Q: What is the target?

A: A ricin B lectin domain-containing protein from the fungus Rhizoctonia solani, or possibly one domain of it.

Q: The target sequence is: MSRFPTLLTALSMLSAILTPALTLDPGVYTITHTTTDNKTVFLDSEYGHNEEIQLNRPRKGDNGQLWRVNPESNGAVSLENVKHQCALQKGTTAFGVPTIICSGNDVFNLTRVTFGGSNTYYVDLAYSDEPRRMASDCLFTDDPHTLCYNATLTLAKTPLKDGWFTFIAVDQSS
The starting minibinder, 81 residues long, is: MKRIKVKAYRENGKIVVEVEDPDGEVFRFEFPADVVEEEKEKKIGDKTAKVKVERKKDDLVIEVKVGDKIAASPVIVKYFE

Predicted starting complex, target first:
Amino acid sequence: MSRFPTLLTALSMLSAILTPALTLDPGVYTITHTTTDNKTVFLDSEYGHNEEIQLNRPRKGDNGQLWRVNPESNGAVSLENVKHQCALQKGTTAFGVPTIICSGNDVFNLTRVTFGGSNTYYVDLAYSDEPRRMASDCLFTDDPHTLCYNATLTLAKTPLKDGWFTFIAVDQSS
Amino acid sequence: MKRIKVKAYRENGKIVVEVEDPDGEVFRFEFPADVVEEEKEKKIGDKTAKVKVERKKDDLVIEVKVGDKIAASPVIVKYFE
């Protein structure tokens, strides 16, 4: 007489091993985007509380480009600016365009971009009737002195690489 | 071709914003060089263009709307002294 309860236990443990951990660790990060002309820009709350979020060139020594990833319900996160202690939130421009500001505490789903390299995600507004994705979005211009440094919320299905954000952990040991 | 083209520059001590709609019509707006926040509109034929400029730190933030459509994201110009 023999029983094989070990087989069922082994199958359960195998399933746990095959489930990858895709959750970004809590901590402080820079959040970067690569433009179509291969420039690295940083998510930035340069204007501060209740103002638009930008995609800026590096600003040496300014914590406005540092973001705290805080775990929230159902695997979502909030993204809090280290300098201003406001968080990414959906806003609306003067002319009614959805945008992203540094204010309250909206929560976002981070969806891993398989071909985007390490720690690259789509950043999608959670708990919204209308799906919105953080992206680089600009008015088209042919003037080289008029640059777009804007992060905004667009429809989730549209902004492939424009919606790719790389989270780079900041070394806090200095 | 649904894109709005925006050009901003300084001329004769003023800030000039030119807006080209998808049909090629150009709307020209002038603002004082020391503008803090100002909105203007112009009508050409059946079309109305609106421009809002706002100085934020050293930057000029420009929002544009042509006709009944809401414009795309604002343009941020980083070169104002």
Where is the site?

A: It spans the target's strand residues Gln54, Asn56, Thr93, Val97, Asn150 and Thr152, and loop residues Glu46, Tyr47, Glu51, Glu52, Ala94, Phe95, Asp137 and Tyr149. All structures and effects here are computed, not measured, and real binding may differ. Each design alters the running best binder and is compared with it.

Q: In what direction, if any, would D59T with V77T move predicted binding?

A: Sharply downward, so the starting design stays. Binder Asp59, in strand 6, hydrogen-bonds to target Tyr47 despite the like charge of target Glu46 nearby. Val77, in strand 7, only grazes the target. The threonine design has no reliable placement, so its contacts cannot explain the drop.

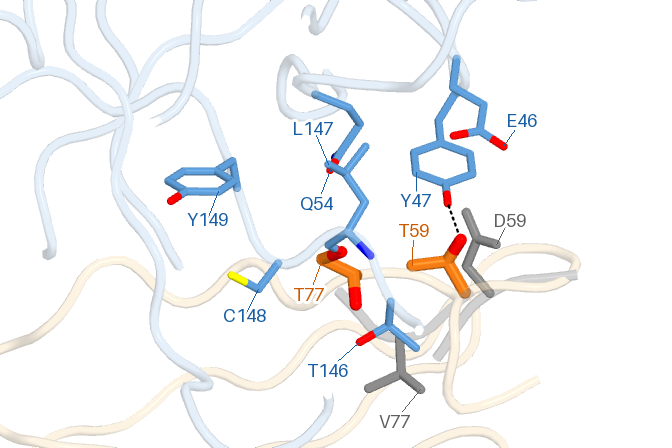
D59T and V77T near target Glu46, Tyr47 and Leu147, with old side chains gray, new ones orange and target residues blue. The close-ups each come from a single predicted structure, whose polar contacts are dashed; the text follows the consensus of the predictions, so the two can differ.

Q: Evaluate the effect of V64A and A71M on predicted affinity.

A: It increases, making this the running best. Before and after, strand position 64 merely brushes target Phe95, and loop position 71 target Val97. The contacts don't explain the gain.

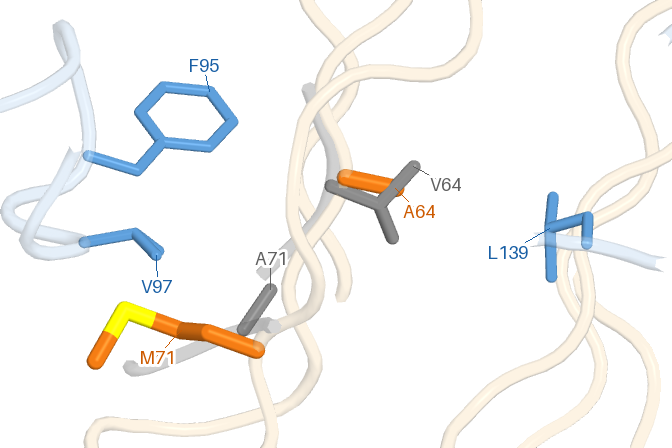
A71M and V64A beside target Phe95, Val97 and Leu139.

Q: Does predicted binding survive K52M and K78V intact?

A: No, it weakens, and both are dropped. In strand 5, Met52 keeps the lysine's contact with target Phe95 but loses Ala94. Binder loop residue Lys78 forms a salt bridge with target Glu46, hydrogen-bonds to Gln54 and rests on Tyr149. Short, uncharged valine does none of this, a plausible cost.

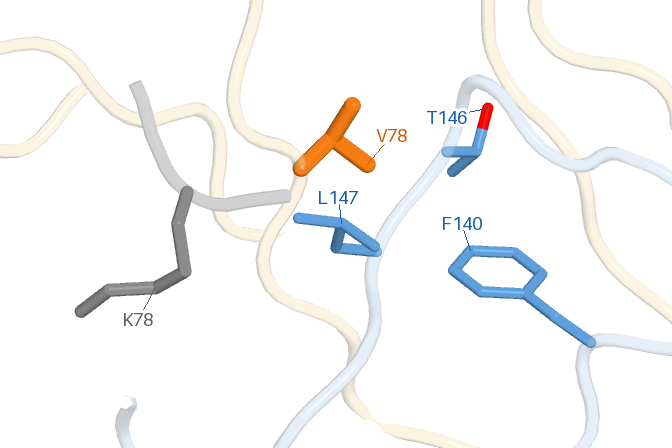
K78V near target Phe140, Thr146 and Leu147, with the old binder laid onto the new pose.

Q: Which way would A72P and I76V move modelled binding?

A: Upward, and both carry forward. Loop residue Pro72 gains a backbone hydrogen bond to target Thr152, while the smaller Val76 eases off target Gln54. Binder Lys78 switches its hydrogen bond from target Gln54 to Asn56. Proline may steady the loop, but either substitution could be responsible.

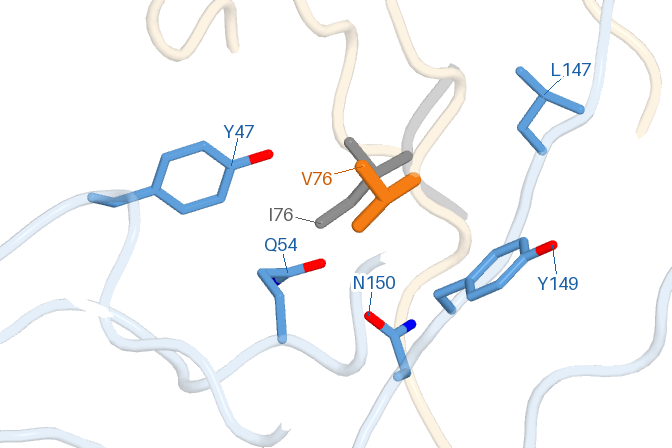
I76V among target Tyr47, Gln54, Tyr149 and Asn150.

Q: How do K56Q and K65R affect expected affinity?

A: It falls steeply, and neither is kept. Binder Lys56, in strand 5, lies against target Tyr47 and pairs with Glu51, while Lys65, in strand 6, leans on target Phe95. Glutamine cannot form that salt bridge, but with no dependable pose the cause is uncertain.

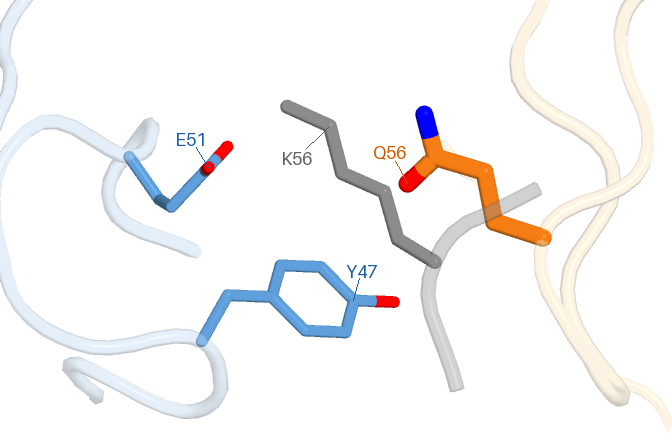
K56Q beside target Tyr47 and Glu51.

Q: Is predicted binding intact after M71I and P72N?

A: Yes, about unchanged, so the running best stands. Ile71 sits more firmly against target Val97, while Asn72 loses the backbone hydrogen bond to target Thr152. These loop changes may offset each other, or both may matter little.

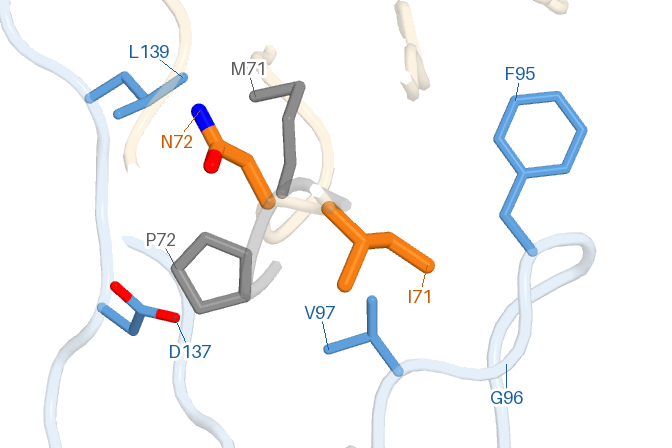
P72N and M71I near target Phe95, Val97 and Asp137.

Q: Where would P72S and V76R take predicted binding?

A: Downward, so both are discarded. Ser72 trades the bond to target Thr152 for one to Asp137. Arg76 reaches from strand 7 to pair with target Glu46, hydrogen-bond to Asn56 and lie against Tyr47 and Gln54. But binder Lys78 loses its own bond to target Asn56, so the arginine may simply compete with it.

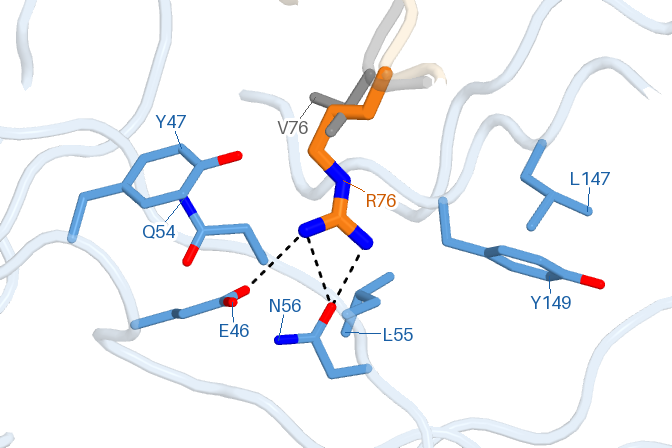
V76R among target Glu46, Tyr47, Gln54 and Asn56.

Q: Assess the effect of K50R and M71I on computed affinity.

A: It decreases, and the running best is unchanged. Arg50, in strand 5, rests on target Phe95 as lysine does, and Ile71 only skims target Val97 here. Binder Pro72 loses its bond to target Thr152, but that also happens in the earlier, neutral M71I design, so the contacts leave this drop unexplained.

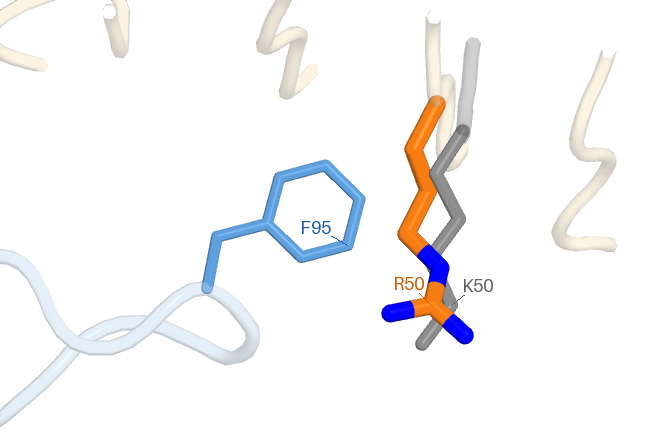
K50R beside target Phe95.

Q: Does modelled binding withstand E63D and K78Y?

A: No, it weakens greatly, and neither stays. Binder Glu63, in strand 6, hydrogen-bonds to target Thr93 and the backbone of Ala94 and Phe95. Aspartate keeps those bonds, but the pose shifts, perhaps owing to its shorter reach. Tyr78 gives up the lysine's links to target Glu46 and Asn56, another possible cause.

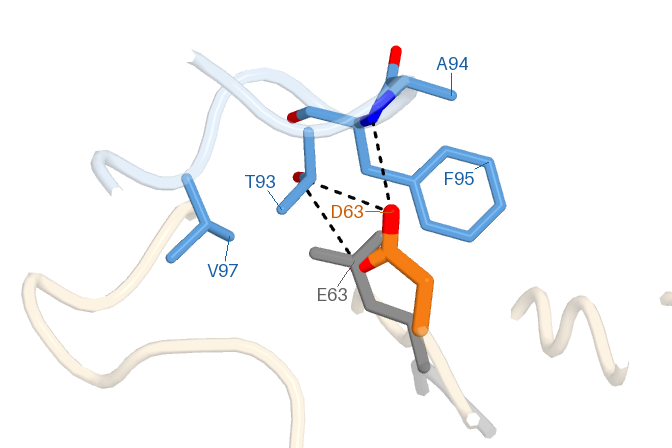
E63D beside target Thr93, Ala94 and Phe95.

Q: In what direction would E63L and S73Y push predicted binding?

A: Far downward, and both are set aside. Loop residue Tyr73 keeps serine's hydrogen bond to target Asp137 and adds contact with Phe140 and Thr152. Leu63 nestles against target Thr93, Ala94, Phe95 and Val97, but its side chain cannot hydrogen-bond. The added packing seems a poor substitute.

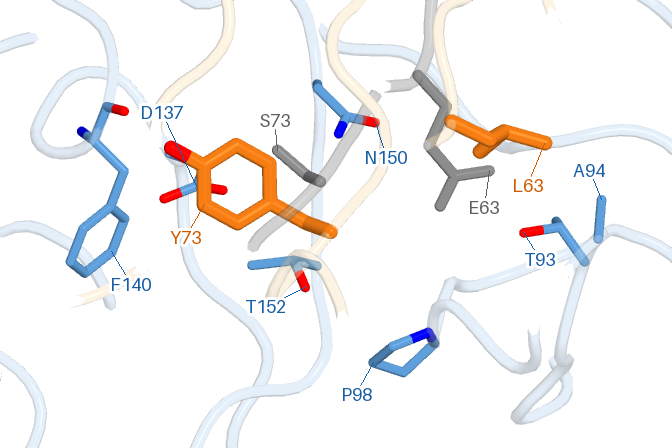
S73Y and E63L near target Thr93, Ala94, Asp137 and Phe140.

Q: Evaluate E63I with A64D for expected affinity.

A: It decreases greatly, so the running best remains. Ile63 touches target Thr93, Ala94 and Phe95 without glutamate's hydrogen bonds. Asp64, like alanine, scarcely meets the target, though a charge there might disturb the binder's own strand.

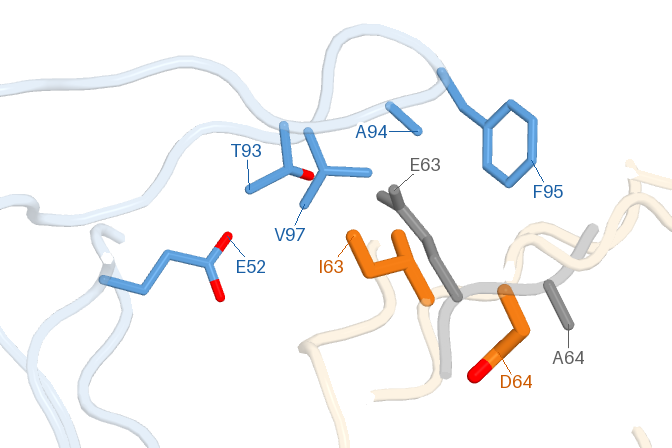
E63I and A64D near target Thr93, Ala94 and Phe95.

Q: Does predicted binding come through E63I and V77M intact?

A: No, it weakens severely, and neither is retained. Ile63 again offers only packing, and Met77 loses valine's contact with target His145. A similar fall with a different partner casts suspicion on E63I, without isolating it.

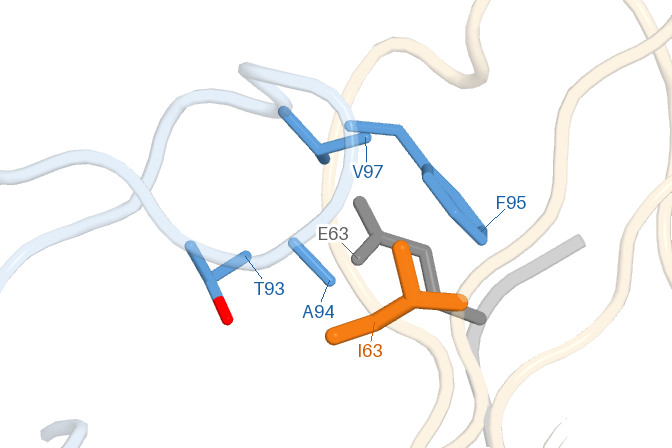
E63I against target Thr93, Ala94, Phe95 and Val97.

Q: Which way do V75G and K78V send computed binding?

A: Steeply downward, so both are dropped. Val78 rests on target Leu147 instead of bonding with Glu46 and Asn56. Position 75 has little target contact either way, but flexible glycine may loosen the binder's strand 7.

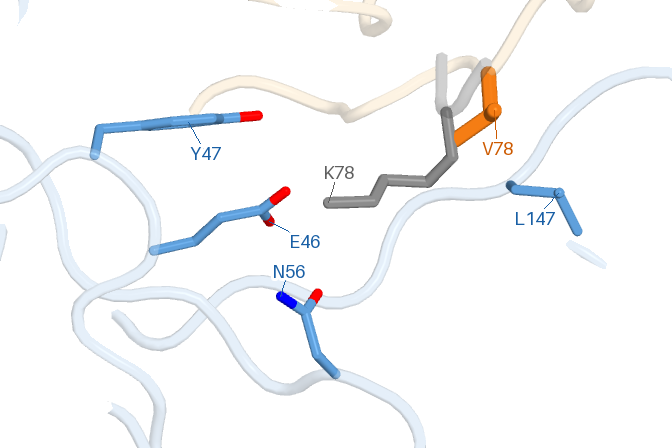
K78V near target Glu46, Asn56 and Leu147.

Q: What do A64E and K65H do to predicted affinity?

A: It drops a long way, and neither carries forward. His65 still leans on target Phe95, and Glu64 hardly reaches it. Yet the pose shifts: binder Glu63 loses its bond to the target's Phe95 backbone and nears the like-charged Glu52, which may account for the loss.

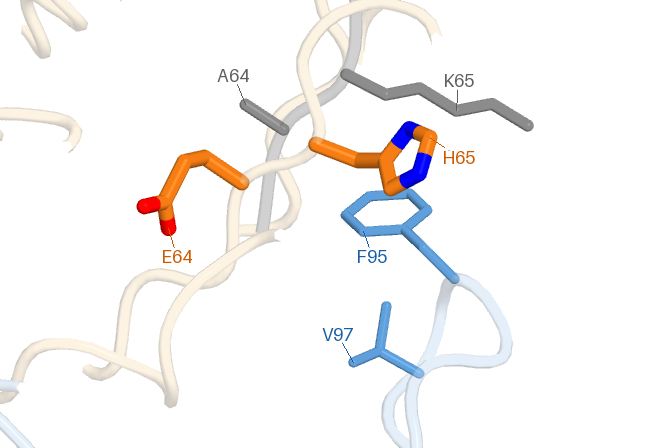
K65H and A64E beside target Phe95 and Val97.

Q: Does expected binding survive K52H and V61H?

A: Yes, and it improves, giving a new running best. His52 preserves the contacts with target Ala94 and Phe95. In strand 6, Val61 only grazes target Tyr47, whereas the polar ring of His61 both packs against it and hydrogen-bonds to it. That is the likelier source of the gain, which comes despite binder Pro72 losing its bond to target Thr152.

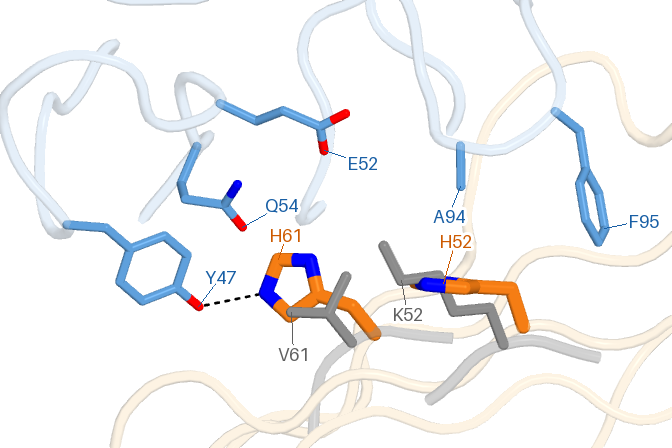
K52H and V61H near target Tyr47, Ala94 and Phe95.

Q: In what direction would K56R and E63K move predicted binding?

A: Strongly downward, and neither is kept. Arg56 retains the lysine's contacts with target Tyr47 and Glu51. Lys63 gains a salt bridge with target Glu52 but loses the hydrogen bonds to Thr93, Ala94 and Phe95. Backbone NH groups need an acceptor, which lysine's side chain cannot supply.

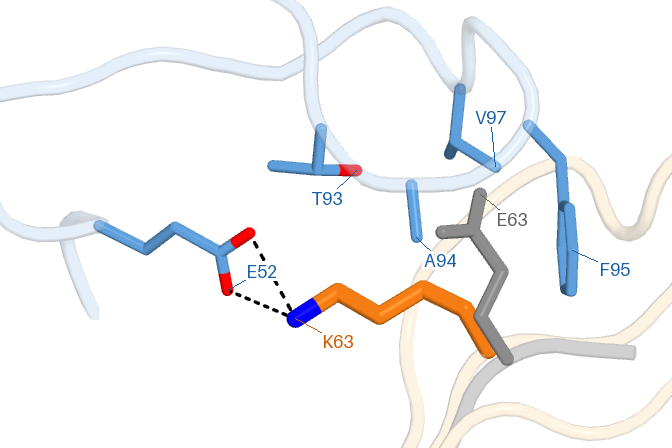
E63K near target Glu52, Thr93, Ala94 and Phe95.

Q: Which design is best overall?

A: The one carrying K52H, V61H, V64A, A71M, A72P and I76V. It has a confidently modelled interface and is predicted to bind far better than the start.

Its sequence is: MKRIKVKAYRENGKIVVEVEDPDGEVFRFEFPADVVEEEKEKKIGDKTAKVHVERKKDDLHIEAKVGDKIMPSPVVVKYFE

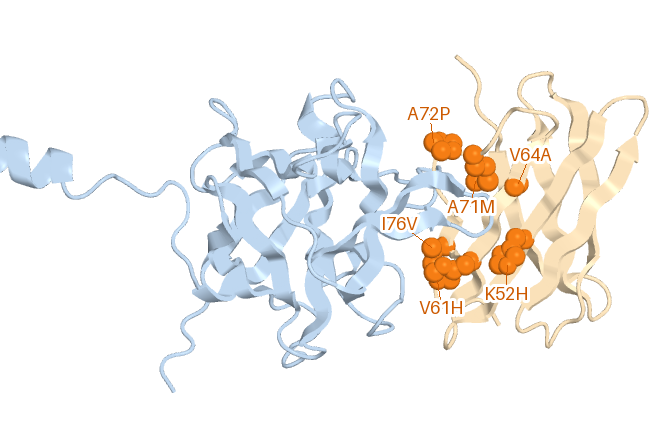
The final complex, with the target pale blue, the binder pale orange and side chains that differ from the start as orange spheres.

Q: What does this target want from a binder?

A: The predictions favor glutamate at binder position 63, bonding to target Thr93 and the adjoining backbone, and lysine at 78, reaching target Glu46 and Asn56. Every design replacing either fares worse, though substitutions always come in pairs.

Around target Tyr47, they favor the binder's hydrogen-bonding His61 and Asp59, plus Lys56, which also pairs with target Glu51. Target Phe95 suits long or ring-shaped side chains, supplied by binder Lys50, His52 and Lys65. Target Asp137 takes a hydrogen bond from binder Ser73 and a salt bridge from Arg3.

They lean against hydrophobic, shorter or positive residues at binder position 63, acids at 64, valine or tyrosine at 78, and arginine at 76. Extra contacts appear to help little when they displace these polar anchors.